# Side-chain swaps in a minibinder against a Corynebacterium AMIN-like protein

The target was an AMIN-like domain-containing (lipo)protein from Corynebacterium.

Target sequence: MIPIGMIVGNYDDYDQVTINFAGTNTPEWTAEYIDNPTQQGSGRPIKYDGDHALNLYIKNVAMPFEVGRDDPNLSPVPGIGSAVSEVRSGGTFEGQAQFVIGLKDSKHPYKVHTEQNPTRLIIDVQH

Starting binder: QTITRAEFRARLFRIADALAEEYREAEGGSISEERVESHALLFVDGYRRALRSGRDPKDPADKLAEHNPSLAAYFKKFIDQADKLLARVKFLQ

Here is the predicted structure of the unmutated complex.
């Protein structure tokens, strides 16, 4: 399973970040607010647009060529609503993919769930 | 001259960063900074994962070459430099 895309949506009561995956397994994830995120492995600071950062870690991620794919282009996606400033990839290291969600103003409440067909991880960031 | 495991890891990332940037330059500079950083992670992770499993690090590079031969060439350069560096660590174990 590998991440292949990021989408940001704007709804009445929340902004929605969607991480799309190639593969069929359910993503295992953790999330926490860390305002000074660092890239896994390298320790390099991750710059983001926003006042706070929600860090998302996804386990059991393969290398792209182990699943017959090229390296995905996960360029940062700007937010279009009032809560999410952007979402960006921190890369994959030791089977764990990292994403940083920049948030406007405050540490908004959020909910995370998964969907299948296709495999997605969905983060609803409340306004 | 021997080096610690911590120094080995730090130098691996410096080598990976340099080679991933060379790849970006060879591709005309169209590759984002975030993607260059992801390529450097891929080099280090692929190398270390192969070593931990007792596999040849060139095997993941050959698989990458099926999809992106240009990037795989830089991964192979990374492996060659990493192997030279690794030889200096073995005396600490």
């Amino acid at each position: 399973m590998i991440p292949i895309g990021m989408i940001v949506g704007n709804y009445d009561d929340y902004d929605q970040v969607t991480i799309n995956f190639a593969g069929t397994n359910t993503p295992e994830w953790t999330a926490e607010y860390i305002d000074n995120p660092t890239q896994q492995g390298s320790g390099r600071p991750i710059k983001y647009d926003g006042d706070h950062a929600l860090n998302l870690y996804i386990k059991n991620v393969a290398m792209p060529f182990e699943v017959g794919r090229d390296d995905p282009n996960l360029s940062p996606v700007p937010g279009i609503g009032s809560a999410v400033s952007e979402v960006r990839s921190g890369g994959t290291f030791e089977g764990q993919a990292q994403f940083v969600i920049g948030l406007k103003d405050s540490k908004h409440p959020y909910k995370v769930h998964t969907e299948q067909n296709p495999t997605r991880l969905i983060i609803d960031v409340q306004h | 001259q021997t080096i610690t495991r911590a120094e080995f890891r730090a130098r691996l990332f410096r080598i990976a960063d340099a080679l991933a940037e060379e790849y970006r330059e060879a591709e005309g500079g169209s590759i984002s900074e975030e993607r260059v950083e992801s390529h450097a992670l891929l080099f280090v992770d692929g190398y270390r994962r192969a070593l931990r499993s007792g596999r040849d690090p060139k095997d993941p590079a050959d698989k990458l070459a099926e999809h992106n031969p240009s990037l795989a060439a830089y991964f192979k350069k990374f492996i060659d430099q990493a192997d030279k560096l690794l030889a200096r660590v073995k005396f600490l174990q």

All structures and effects described here were predicted by computation, and none was measured.

Round 1. Taken as a pair, E37->D/S38->N appeared binding-neutral in the prediction. On helix 2, D37 added a salt bridge to target R44, and N38 hydrogen-bonded to target Q39, S89 and G91, where serine had made little contact. Binder V44 lost its packing on target F93. The new polar contacts brought no clear gain, and the starting design remained the current lead.

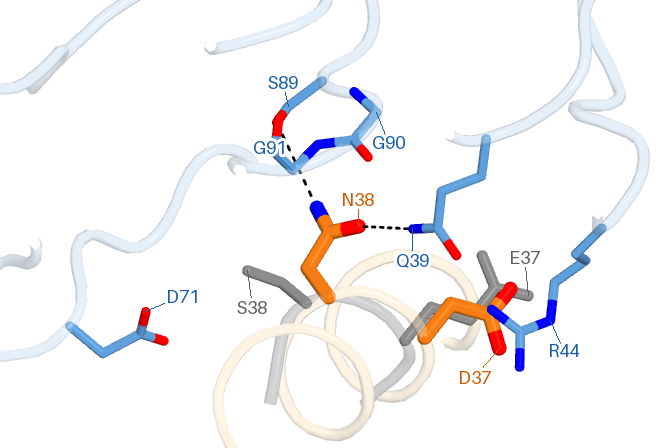
S38->N and E37->D near target Q39, R44, S89 and G91, with old side chains in gray, new ones in orange and target residues in blue. Each close-up shows one of several predicted models, with close polar atoms joined by dashes; only those that persist from model to model count as bonds in the text.

Round 2. The R9->A/D17->E/E37->Y variant showed better predicted binding. On helix 1, A9 gave up a hydrogen bond to the target G41 backbone, while E17 kept the salt bridge to target R44. Y37 still packed against R44, and its backbone gained a hydrogen bond to target Q39. An aromatic ring may suit the flat face of that arginine, though no swap was tested alone. All three were carried forward.

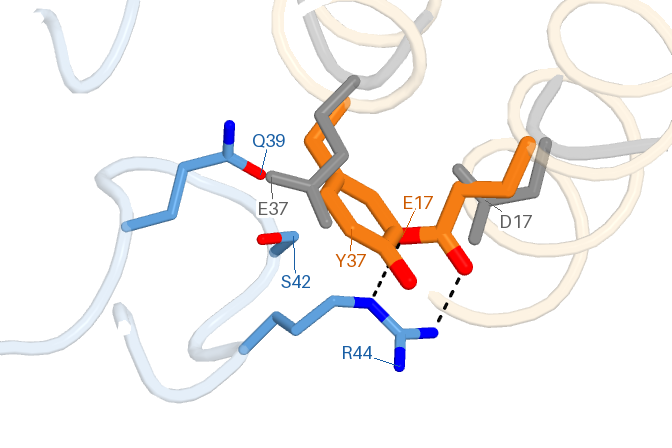
E37->Y and D17->E with target Q39, S42 and R44.

Round 3. With F13->K/H39->I/L71->N, predicted affinity fell far below the current lead, and no reliable binding pose emerged. F13 had rested on target G41, S42 and F93, a surface plausibly ill suited to a charged lysine. Isoleucine could not reproduce the hydrogen bond from H39 to target D71, a residue that binder L71 had only grazed.

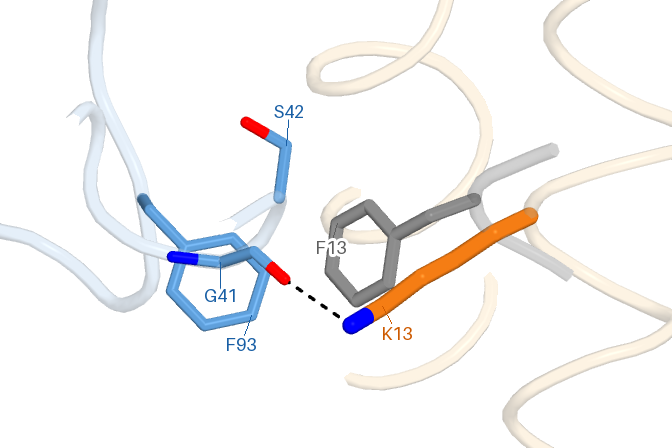
F13->K beside target G41, S42 and F93.

Round 4. In mutant S38->N/G46->V, modelled target binding was enhanced. N38 hydrogen-bonded to target Q39 and S89 and to the backbones of S89 and G91. Further along helix 2, V46 packed against target F65, which glycine had scarcely reached. The amide's ability to both donate and accept hydrogen bonds and the added nonpolar contact may each have helped. Both swaps joined the current lead.

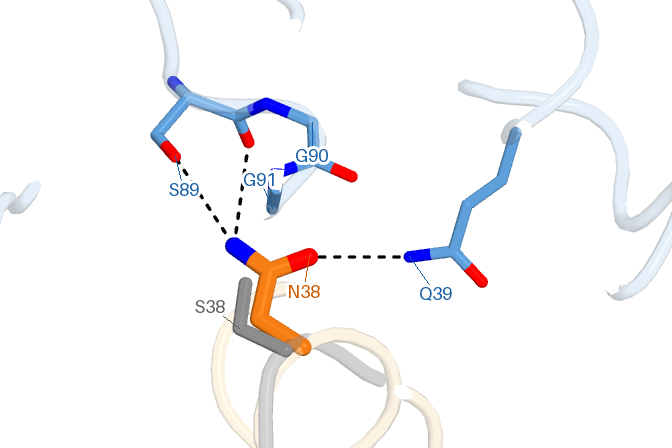
S38->N with target Q39, S89, G90 and G91.

Round 5. The predicted effect of F13->L/N38->T/H67->Y was weaker binding. L13 retained only the contact with target S42, and the shorter T38 lost all of the asparagine's hydrogen bonds. On helix 3, Y67 still lay against target F65, G68 and R69, but packed on D70 instead of hydrogen-bonding to it. Losing the network at position 38 was a plausible cause.

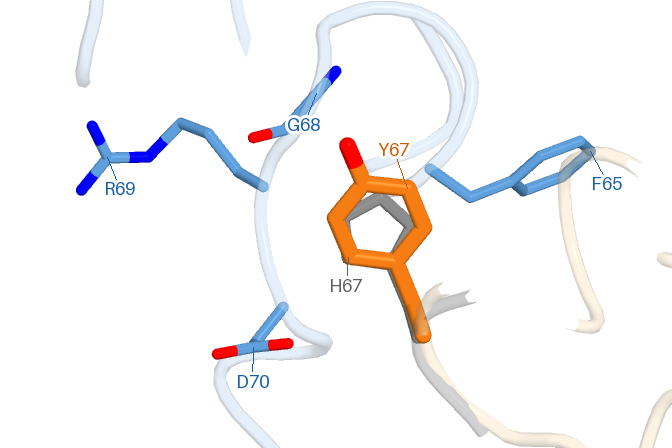
H67->Y against target F65, G68, R69 and D70.

Round 6. Together, S32->N/D45->Y/H67->E appeared to disfavor binding strongly, and the model could not place the binder with confidence. D45, on helix 2, had packed against target M63 and F93 and hydrogen-bonded to the E94 backbone, a site where tyrosine may be too bulky. E67 put an acid where histidine had bonded to the acidic target D70. The loop residue S32 had been peripheral.

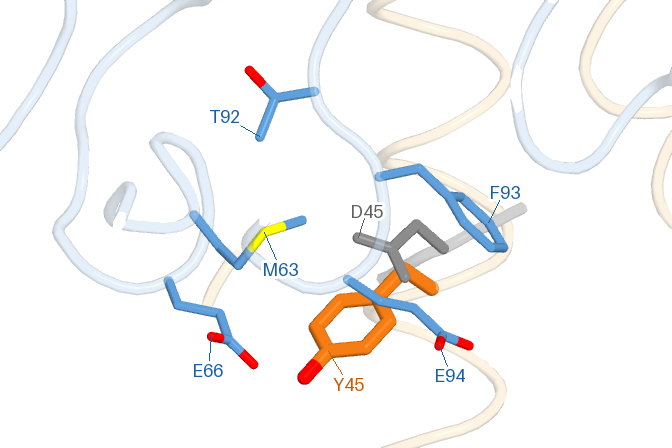
D45->Y near target M63, F93 and E94.

Round 7. The E17->Q/R35->S/L64->Y variant showed much poorer predicted binding. Two salt bridges disappeared, from E17 to target R44 and from R35 to target D71, although S35 still hydrogen-bonded to target N73. Y64 kept its contact with target F65 and reached the D71 backbone, which apparently did not make up for the lost charge pairs.

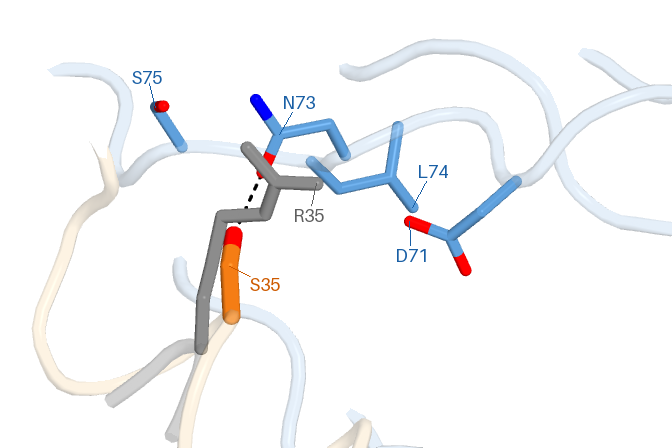
R35->S with target D71, N73, L74 and S75.

Round 8. For F13->V/N38->Q/H67->F, computed affinity roughly matched the current lead, which was retained. V13 touched only target S42, and F67 traded the hydrogen bond to target D70 for packing, both much as in round 5. Unlike threonine, however, Q38 kept a hydrogen bond to the target S89 backbone and packed on G91. This suggested that an amide at position 38 mattered more than the exact residues at 13 and 67.

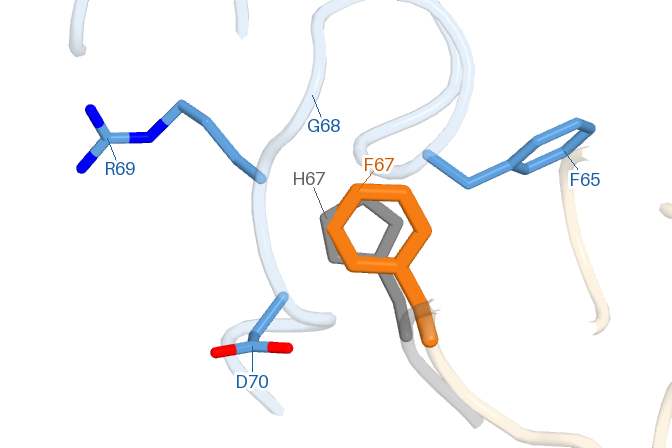
H67->F against target F65, G68, R69 and D70.

Round 9. In mutant R35->E/Y37->M/L64->M, modelled binding was sharply diminished. E35 lost the salt bridge to target D71 and the contacts with N73, and its negative charge was probably unwelcome near that aspartate. M37 stayed on target R44 but lacked the backbone hydrogen bond to Q39. M64 continued to pack on target F65, while binder L42 no longer did.

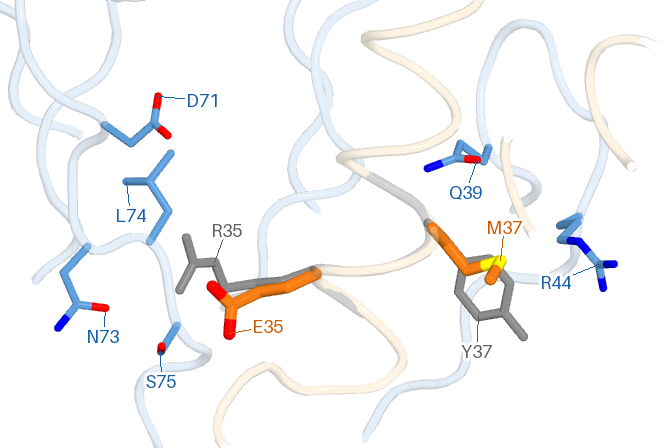
R35->E and Y37->M near target Q39, R44, D71 and N73.

Round 10. The expected effect of F13->N/K63->L/H67->F was weaker binding. N13 contacted only target S42, L63 kept target F65 but lost E66, and F67 made no contact with target D70. Since F67 had been tolerated in round 8, the polar residue at 13 or the removal of a lysine beside an acid seemed likelier causes.

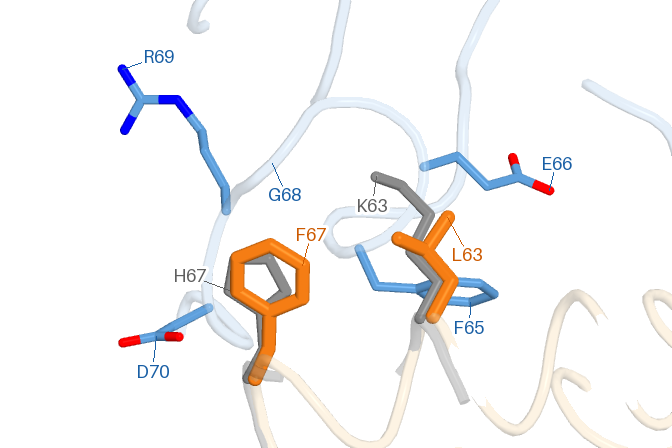
H67->F and K63->L with target F65, E66, G68, R69 and D70.

Round 11. As a set, D45->F/P60->Y/K63->D was predicted to disfavor binding heavily, leaving no dependable pose. An aromatic ring again replaced the small D45, possibly crowding target M63 and F93. On helix 3, tyrosine added bulk where P60 had met target F65, and D63 brought a negative charge to a position that had touched target E66.

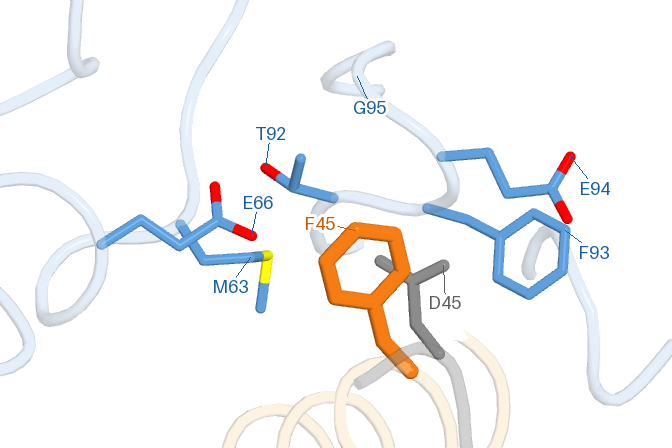
D45->F near target M63, F93 and E94.

Round 12. The E33->Q/N38->H/D45->R variant showed far poorer predicted binding and no trustworthy pose. Arginine might have been expected to complement target E94, but, like the aromatics, it was much larger than D45. Histidine may also have failed to reproduce the hydrogen bonds of N38. E33 had only brushed target K47.

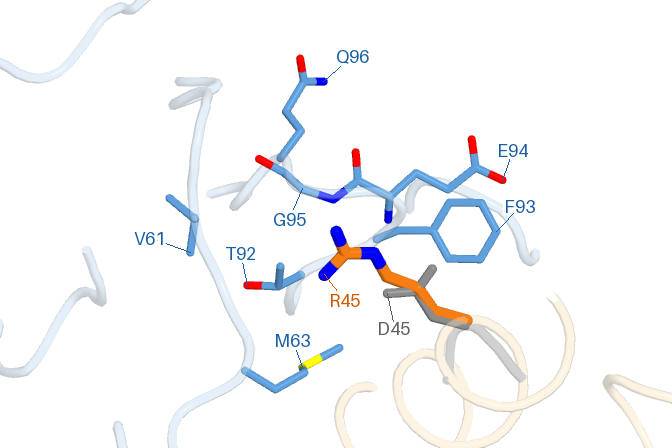
D45->R near target M63, F93 and E94, with the variant laid onto the earlier design's pose.

Round 13. With L41->S/H67->Y/K76->L, computed affinity decreased relative to the current lead. L41, on helix 2, had packed against target Q39, G91, T92 and F93, whereas serine offered only a hydrogen bond to Q39, probably a poor exchange for that nonpolar cover. Y67 again lacked the hydrogen bond to target D70. Neither residue at binder position 76 made steady target contact.

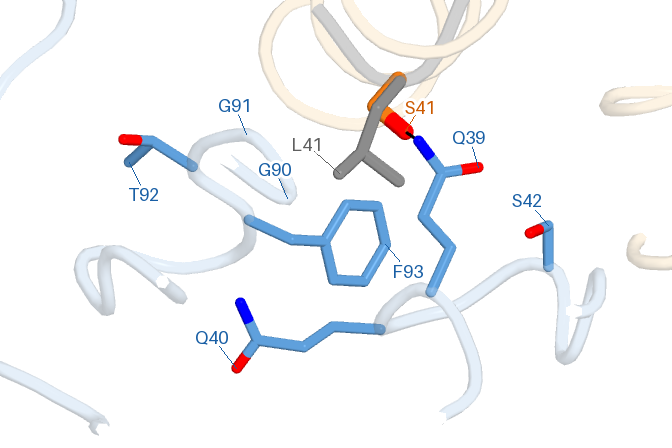
L41->S with target Q39, G91, T92 and F93.

Round 14. In mutant R14->V/R35->G/L42->N, predicted binding was greatly diminished. V14 removed a positive charge close to target R44, but G35 lost all contact with target D71 and N73, and glycine also tends to destabilize helices. The polar N42 kept target M63 but lost F65. Either loss could have outweighed any relief of repulsion.

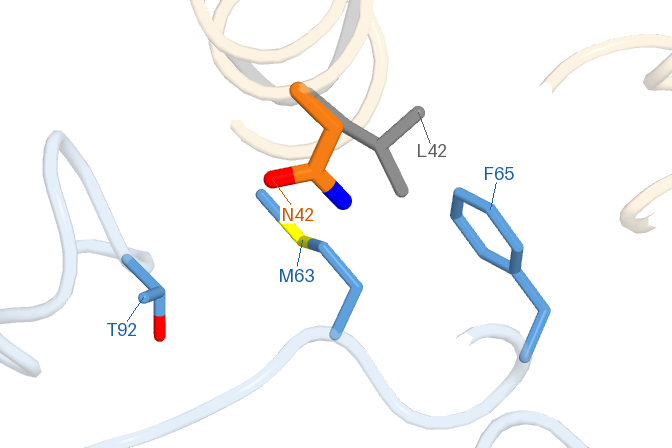
L42->N beside target M63, F65 and T92.

Round 15. The modelled effect of E34->K/L42->I/K63->I was much weaker binding, with no confident placement of the binder. E34, on helix 2, had packed on target P76 and paired with R88, which lysine would be expected to repel. The beta-branched isoleucines may also have fitted poorly around target F65.

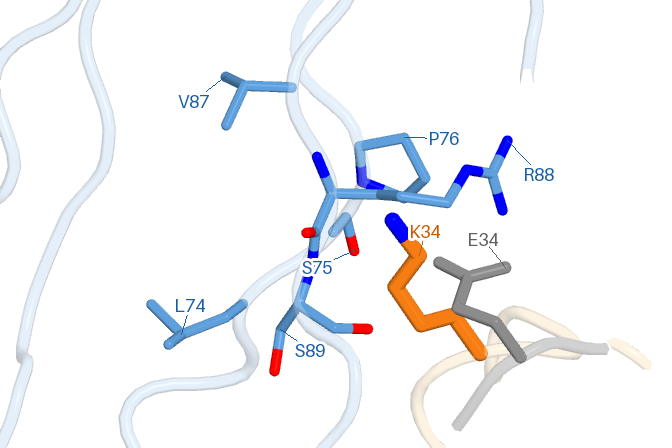
E34->K near target P76 and R88, with the variant laid onto the earlier design's pose.

Round 16. Taken together, R52->K/L64->F appeared to disfavor binding in the model. K52 preserved the salt bridge to target E94, and F64 still packed on target F65, so the direct contacts did not explain the decline. Binder L42 lost its contact with F65, hinting that the larger ring disturbed neighboring packing.

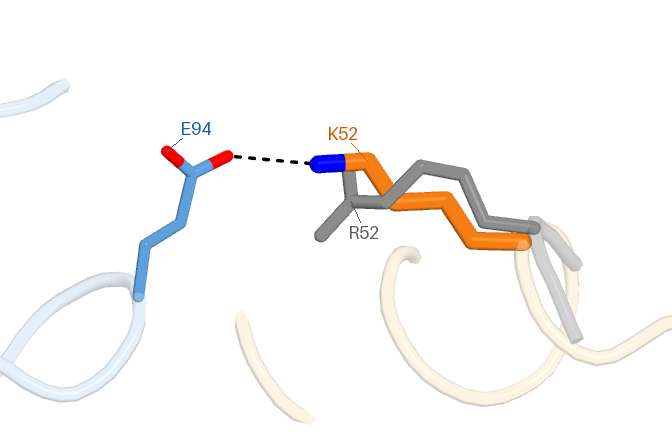
R52->K with target E94.

Round 17. The A9->H/L42->M/P60->S variant showed better predicted binding. H9 restored the hydrogen bond to the target G41 backbone that R9 had originally made. M42 packed on target M63 and F65 as leucine had, while S60 made less contact with F65 than proline. The restored bond or methionine's flexibility may have contributed. All three swaps were kept.

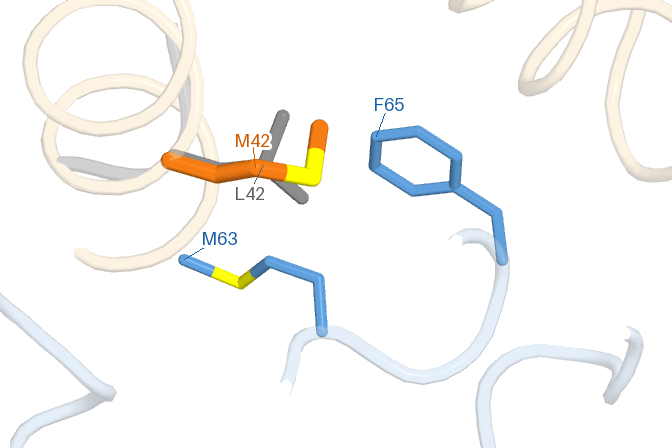
L42->M against target M63 and F65.

The round 17 design was the best overall, with a confidently modelled interface and far better predicted binding than the start. Its net changes were R9->H/D17->E/E37->Y/S38->N/L42->M/G46->V/P60->S.

Final binder: QTITRAEFHARLFRIAEALAEEYREAEGGSISEERVYNHALMFVDVYRRALRSGRDPKDSADKLAEHNPSLAAYFKKFIDQADKLLARVKFLQ

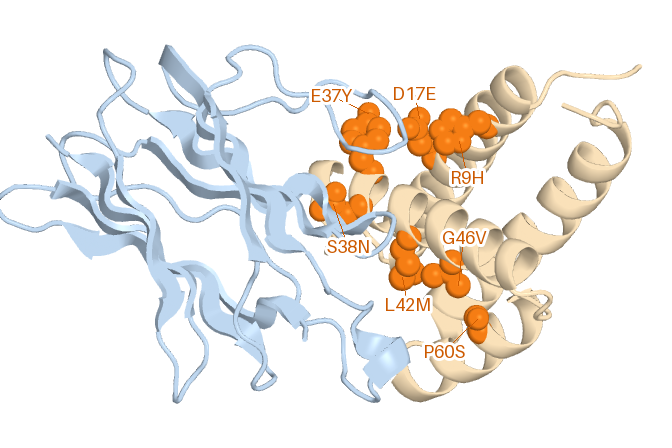
The final complex, with the target in pale blue, the binder in pale orange and side chains that differ from the start as orange spheres.

Because swaps always came in groups, preferences at single positions remained inferences. The predictions favored an interface carried mainly by binder helix 2, with nonpolar side chains covering the target's exposed hydrophobic residues: L41 on target F93, M42 on target M63 and F65, and V46 and L64 on F65. Around these, they favored an amide at 38 for target Q39 and S89, tyrosine at 37 and an acid at 17 for target R44, and arginine at 35 for target D71. The best design also retained E34 by target P76, the small D45 by the target E94 backbone, and arginines 48, 49 and 52 facing target E94 and E66. Positions 13 and 67 tolerated some nonpolar substitution. The predictions argued against bulky residues at 45, loss of R35, replacement of L64, small polar residues at 41 or 42, and charges that match nearby target charges at 34, 63 or 67.